Mutating a minibinder against a DUF7793 protein

The target is a DUF7793 domain-containing protein from Flavobacteriaceae.

Target sequence: MFFKGSIMENIITYEHATLWTDTNGILFCKINNLDAHNKLDFKSAQLYLEAIIKLTNGVPMPFLIDLRDTKGTFSIAAAQLLSKKFNTLPLVVSTAYVVNSLSINLLIQSYKRIYDTKIPFEIFKDMTSAKNYCLKYMN

Starting binder sequence: DDDDDDDSRAEDLEDEALEILQALLEYAEENGADPEEVAELVEALFAILEMVKDFPPSKRRIFVEDLEDFIRELRQ

Structure prediction before any mutation:
Amino acid sequence: MFFKGSIMENIITYEHATLWTDTNGILFCKINNLDAHNKLDFKSAQLYLEAIIKLTNGVPMPFLIDLRDTKGTFSIAAAQLLSKKFNTLPLVVSTAYVVNSLSINLLIQSYKRIYDTKIPFEIFKDMTSAKNYCLKYMN
Amino acid sequence: DDDDDDDSRAEDLEDEALEILQALLEYAEENGADPEEVAELVEALFAILEMVKDFPPSKRRIFVEDLEDFIRELRQ
Repeated sequence: MFFKGSIMENIITYEHATLWTDTNGILFCKINNLDAHNKLDFKSAQLYLEAIIKLTNGVPMPFLIDLRDTKGTFSIAAAQLLSKKFNTLPLVVSTAYVVNSLSINLLIQSYKRIYDTKIPFEIFKDMTSAKNYCLKYMN
Repeated sequence: DDDDDDDSRAEDLEDEALEILQALLEYAEENGADPEEVAELVEALFAILEMVKDFPPSKRRIFVEDLEDFIRELRQ
């Protein structure tokens, strides 16, 4: 019997993403899509934003996004929604991306250049470095 | 009135996109990327091109040059 989901802990789980917070106050998202042709669409982006709002509960947090071992892309509509909301709502204070593929690295570099989200960010190859970055932005 | 960039810059973007694709494929070949990794790179490039296709030509050129610089740094 598994109860480590969204009911008993500060964790919310979707088909291709899990979002949670830790005791340090870092917001996490792990993306786990295995289909290279699949796109993060507008509807999924809305769900993830709702999860972020619930999990942060009025306390802007550093955000760590684990994109290791995931595939796929994102739609223009999803990218526009995410950038607009992060620029207009005080949801997160920084973003750290953990990446182990060139394709995902290119997508993130391009996203940040194209949509100019004003939020400090950095891309890392490992969780430890990404967490250290997040700790610099703790409340 | 201003002499803005003309339609020949759409052809320039296509040529620049092909150069980026070539650089990516050379990187992938030099690093032993398997066919699935190459397919992922191509999908990423197509998604990126879709995001920038409506940029003014000068802005798009700057973006393409930044992306080429990023790729060159990986080869070091």

All structures and outcomes here are computed predictions, not laboratory measurements.

1. The first mutant has lysine in place of the binder's Phe63, whose ring rests against target Ser110, Arg113 and Ile114. The predicted effect is weaker binding, so the starting design remains the running best. Lysine finds no lasting contact, probably because a flexible, positive side chain is a poor substitute for a ring beside an arginine and an isoleucine.

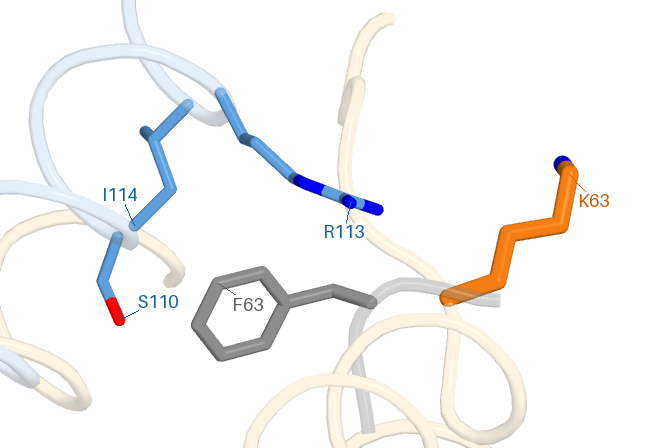
Lysine (orange) in place of Phe63 (gray), with target Ser110, Arg113 and Ile114 in blue. Each close-up shows one of several predicted models, with close polar atoms joined by dashes; a bond that most other predictions lack is treated as absent in the text.

2. Isoleucine goes in place of Glu36, which forms a salt bridge from the binder's second helix to target Lys71. Judged against the running best, predicted binding is about the same, and the mutation is not kept. Isoleucine has no steady partner, suggesting that the bridge contributes little.

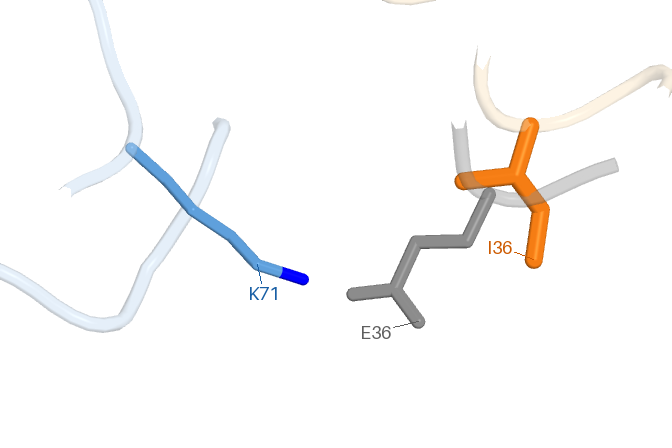
Isoleucine in place of Glu36, with target Lys71.

3. This mutant carries tryptophan in place of Ile48, a second-helix residue touching target Leu106 and Ser110. It is predicted to bind more weakly than the running best. Tryptophan also reaches target Leu107, but the binder shifts and its Ala44 leaves target Ser103. The large ring probably cannot fit the original arrangement.

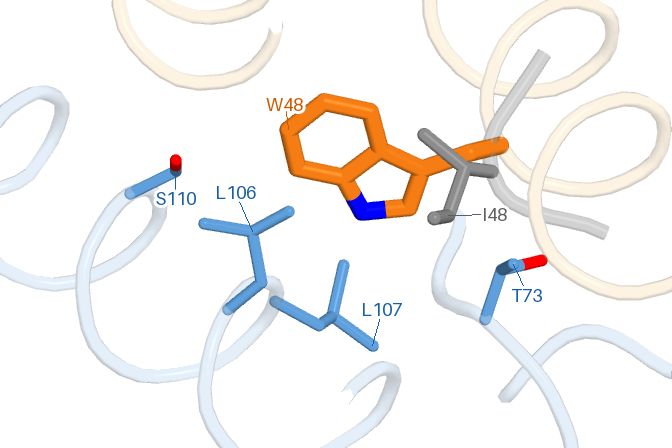
Tryptophan in place of Ile48 near target Leu106, Leu107 and Ser110, with the old binder overlaid on the new pose.

4. Phenylalanine stands in place of Leu41, which lies against target Leu102 and Ser103. The computed verdict on binding is unfavorable. The ring meets the same partners, so the contacts do not explain the loss.

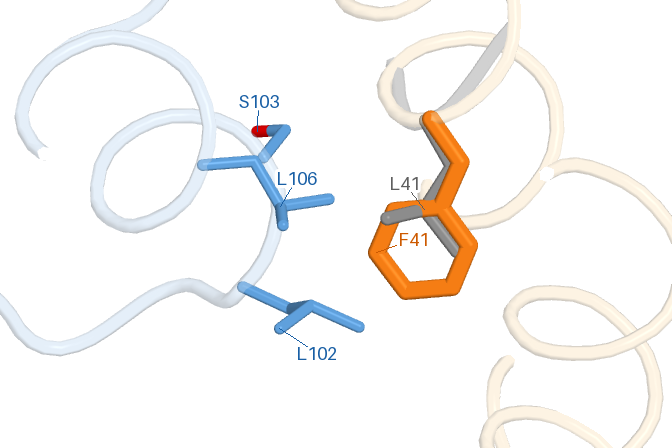
Phenylalanine in place of Leu41, with target Leu102, Ser103 and Leu106.

5. Leucine in place of Ile48 changes the branching of the side chain facing target Leu106 and Ser110. The prediction is a setback. Leucine keeps both partners and adds target Leu107, while binder Asp66 replaces Phe63 in packing against target Arg113. Since leucine and isoleucine are isomers, shape seems to matter here.

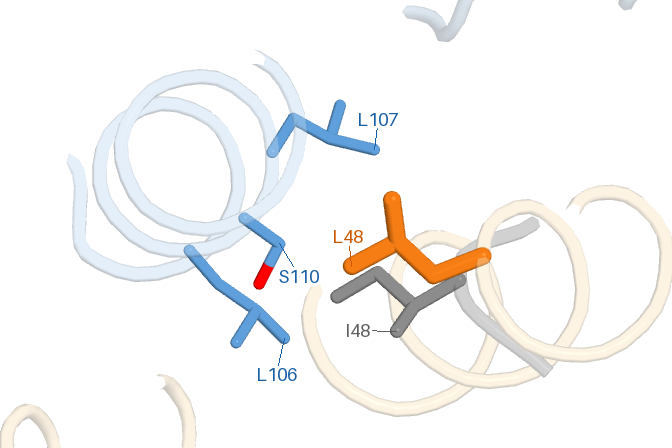
Leucine in place of Ile48, with target Leu106, Leu107 and Ser110.

6. Tyrosine in place of Phe63 adds a hydroxyl to the ring beside target Ser110, Arg113 and Ile114. Modelled binding deteriorates versus the running best. Tyrosine retains these neighbors and hydrogen-bonds to Ser110, but that bond may not repay the cost of taking the hydroxyl out of water.

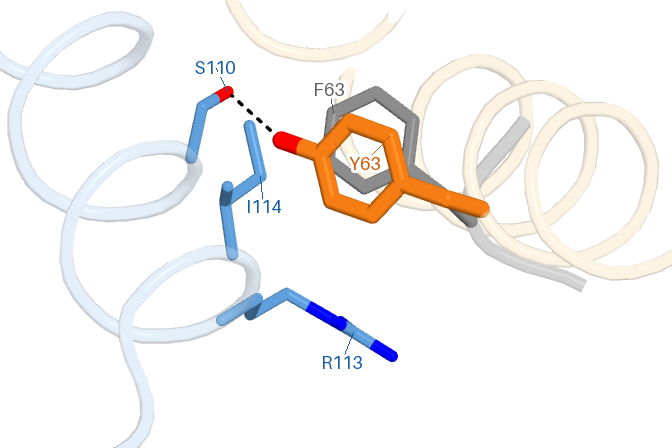
Tyrosine in place of Phe63, with target Ser110, Arg113 and Ile114.

7. Phenylalanine goes in place of Ala44, whose methyl group meets target Ser103 and Leu107. The expected effect is that binding weakens. The ring touches target Thr73, Phe74, Ile76, Ala79 and Leu107, but the binder moves, losing its salt bridges to target Lys71 and the contact between its Leu41 and target Leu102. A small residue probably lets the second helix sit close.

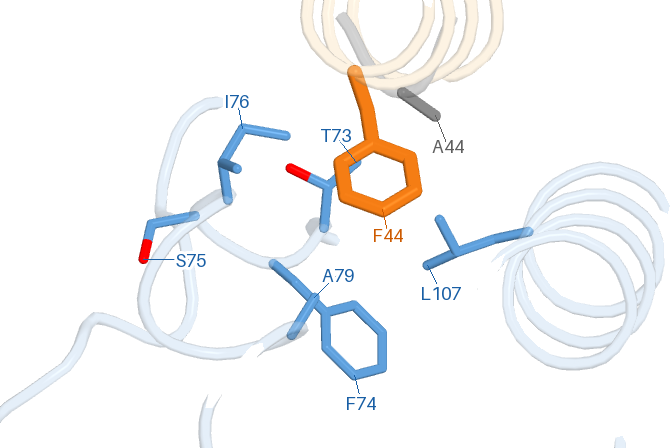
Phenylalanine in place of Ala44 near target Thr73, Phe74, Ile76, Ala79 and Leu107, with the old binder overlaid on the new pose.

8. Tyrosine goes in place of Phe70, a third-helix residue lying against target Asn105 and Gln109. Judged against the running best, it confers improved predicted binding and is carried forward. Tyrosine hydrogen-bonds to both residues and rests on target Leu106 and Gln109, although binder Leu67 loses its hold on Leu106. The hydroxyl likely suits these polar, amide-bearing neighbors.

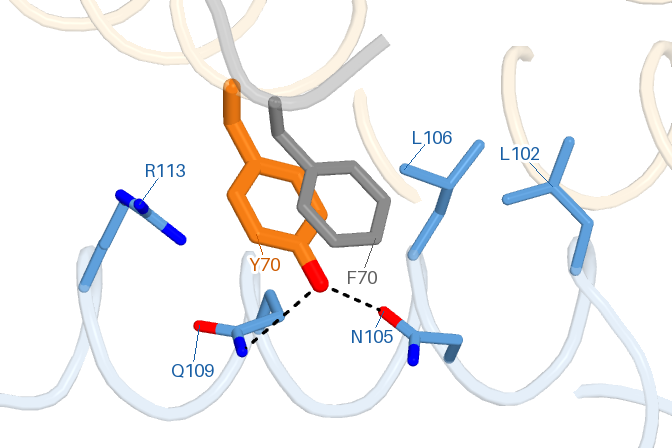
Tyrosine in place of Phe70, with target Asn105, Leu106 and Gln109.

9. The next mutant has phenylalanine in place of Leu67, which now only grazes target Leu106 and Ser110. It is predicted to bind less tightly than the running best. The ring makes fuller contact with Leu106, leaving the decline unexplained by the contacts.

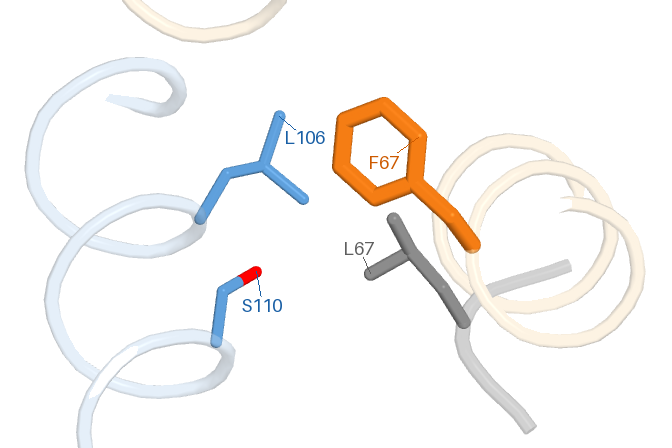
Phenylalanine in place of Leu67, with target Leu106 and Ser110.

10. Methionine stands in place of Ile48, still in contact with target Leu106 and Ser110. The predicted verdict is strongly unfavorable. Methionine trades Ser110 for target Leu107, and binder Glu50 parts from target Ile76. A flexible, unbranched chain may fill this space less snugly than isoleucine.

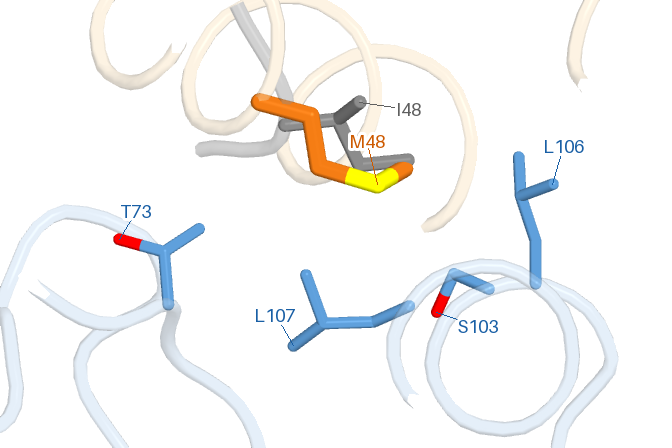
Methionine in place of Ile48 near target Leu106 and Leu107, with the old binder overlaid on the new pose.

11. Arginine goes in place of Leu24, a first-helix residue that just brushes target Leu106. Modelled binding deteriorates sharply versus the running best. The mutant cannot be placed reliably on the target, so its contacts are unknown. A charge here may disturb hydrophobic packing within the binder or at the interface.

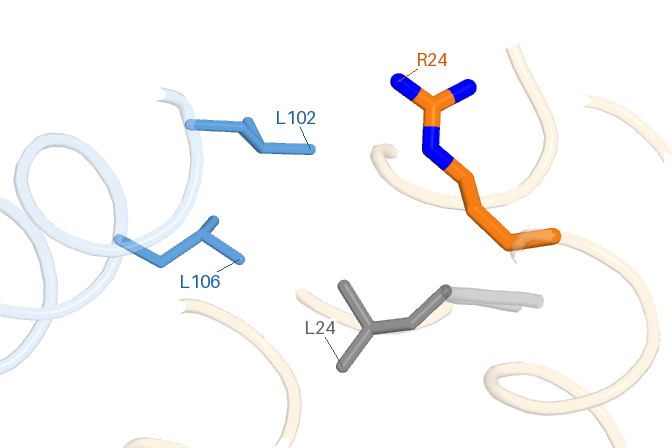
Arginine in place of Leu24 near target Leu102 and Leu106, with the mutant overlaid on the earlier pose.

12. Valine in place of Ala47 enlarges a second-helix side chain that touches target Thr73. The prediction is a large improvement, and Val47 joins Tyr70 in the running best. Valine keeps Thr73 and reaches target Phe74 and Leu107. Binder Ile48 gains target Leu107 and binder Met51 gains target Ser110 and Tyr111, though binder Val52 leaves target Ile114. The added methyl groups plausibly fill a hydrophobic gap.

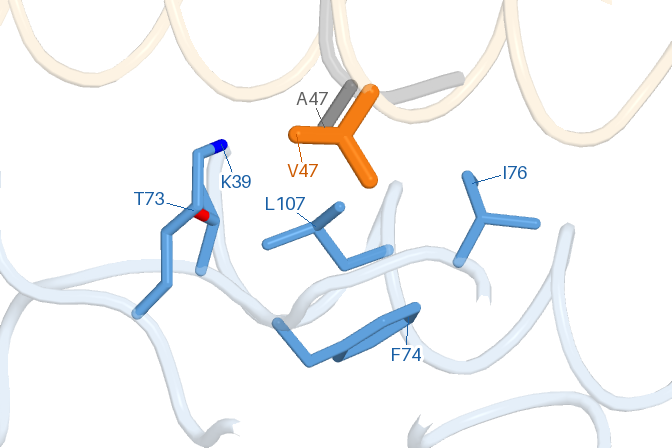
Valine in place of Ala47, with target Thr73, Phe74 and Leu107.

13. Threonine goes in place of Ile48, which now touches target Leu106, Leu107 and Ser110. The expected effect is much weaker binding. Threonine hydrogen-bonds to Ser110 but loses both leucines. It branches as isoleucine does, yet is probably too short and polar for this patch.

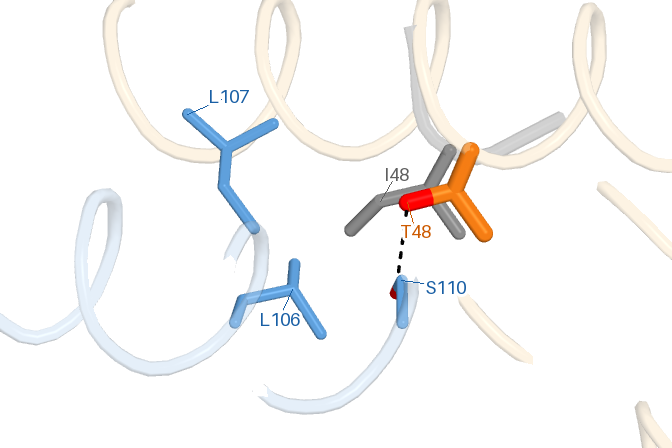
Threonine in place of Ile48, with target Leu106, Leu107 and Ser110.

14. Lysine in place of Phe63 is now tried alongside Val47 and Tyr70, again removing the ring from target Ser110, Arg113 and Ile114. Judged against the running best, predicted binding is greatly diminished. Lysine holds no steady contact, and binder Phe55 also loses target Arg113. Gains elsewhere apparently cannot make up for this ring.

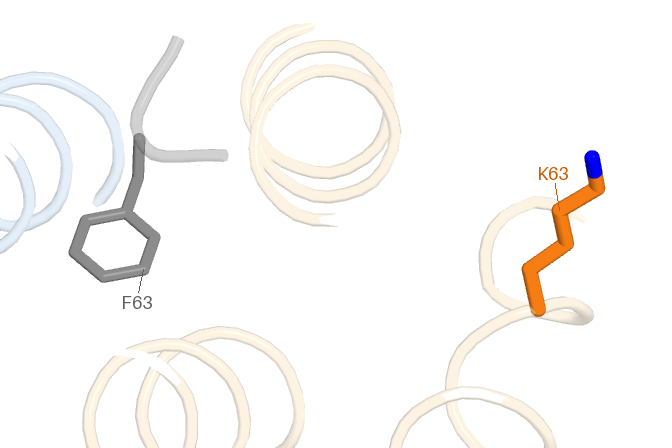
Lysine in place of Phe63, with the old binder overlaid on the new pose and no target residue near enough to draw.

15. This mutant carries leucine in place of Asp66, which lies against target Arg113 and forms a salt bridge with it. It is predicted to bind far more weakly than the running best. Leucine touches target Ser110 and Arg113, and binder Asp69 takes over the bridge, but binder Ile48, Met51 and Asp54 lose target Leu107, Tyr111 and Gln80, respectively. The original charge pair may help align the wider interface.

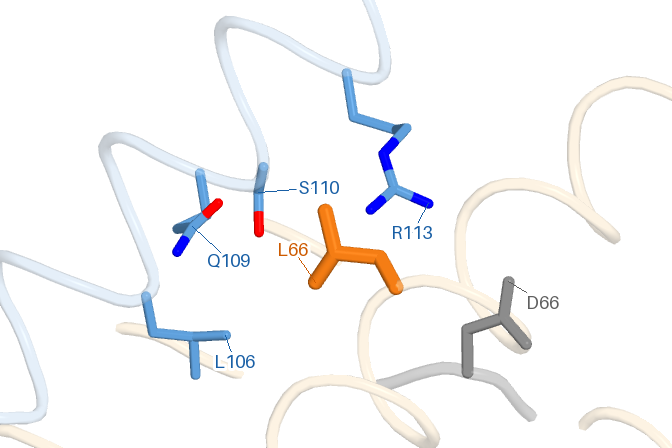
Leucine in place of Asp66, with target Ser110 and Arg113.

16. Isoleucine goes in place of Ala33, a binder loop residue with no lasting target contact. The computed verdict is unfavorable. Isoleucine finds no partner either, while binder Ile48 loses target Leu107 and binder Asp54 loses its hydrogen bonds to target Gln80 and Tyr115. The effect is presumably indirect, perhaps through the loop's shape.

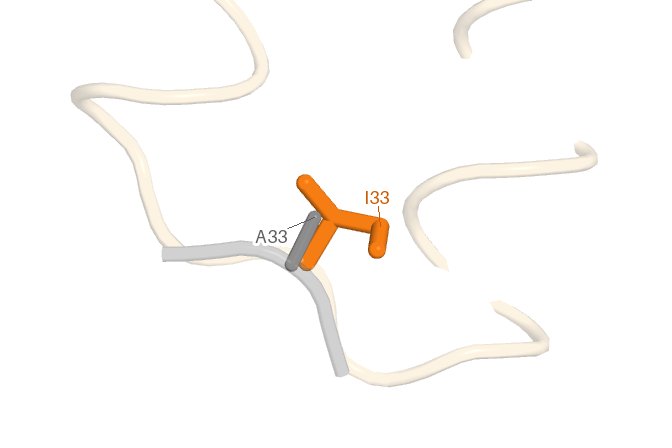
Isoleucine in place of Ala33, with no target residue near enough to draw.

The best design overall has valine in place of Ala47 and tyrosine in place of Phe70. Its interface is modelled with confidence, and its predicted binding is far better than that of the starting design.

Final binder sequence: DDDDDDDSRAEDLEDEALEILQALLEYAEENGADPEEVAELVEALFVILEMVKDFPPSKRRIFVEDLEDYIRELRQ

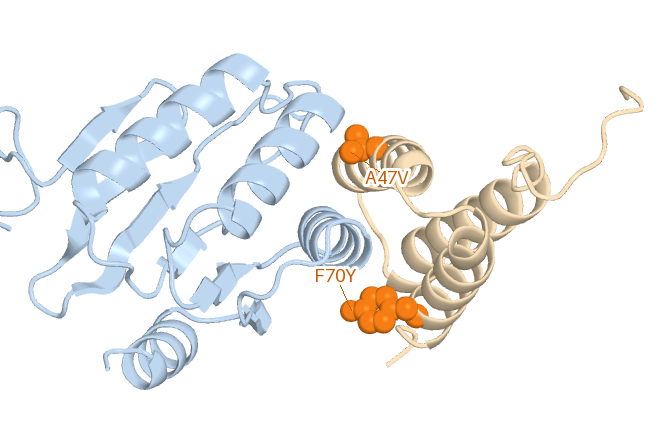
The final complex, with the target pale blue, the binder pale orange, and the mutated side chains Val47 and Tyr70 as orange spheres.

The predictions favor a binder whose second helix fits closely against the hydrophobic surface around target Phe74, Leu102, Leu106 and Leu107. Among the residues tried, that means leucine at binder position 41, a small alanine at 44, valine at 47 and isoleucine at 48, with Met51 extending the packing. On the third helix, they favor phenylalanine at 63 beside target Ile114, aspartate at 66 opposite target Arg113, and tyrosine at 70 to hydrogen-bond with target Asn105 and Gln109. The salt bridge from binder Glu36 appears dispensable.

They disfavor aromatic bulk at binder positions 41, 44, 48 and 67, positive charge at 24 and 63, leucine at 66 and isoleucine at 33. An added contact is no guarantee of better predicted binding: a hydroxyl helps at 70, yet threonine at 48 and tyrosine at 63 both fare worse despite hydrogen bonds to target Ser110.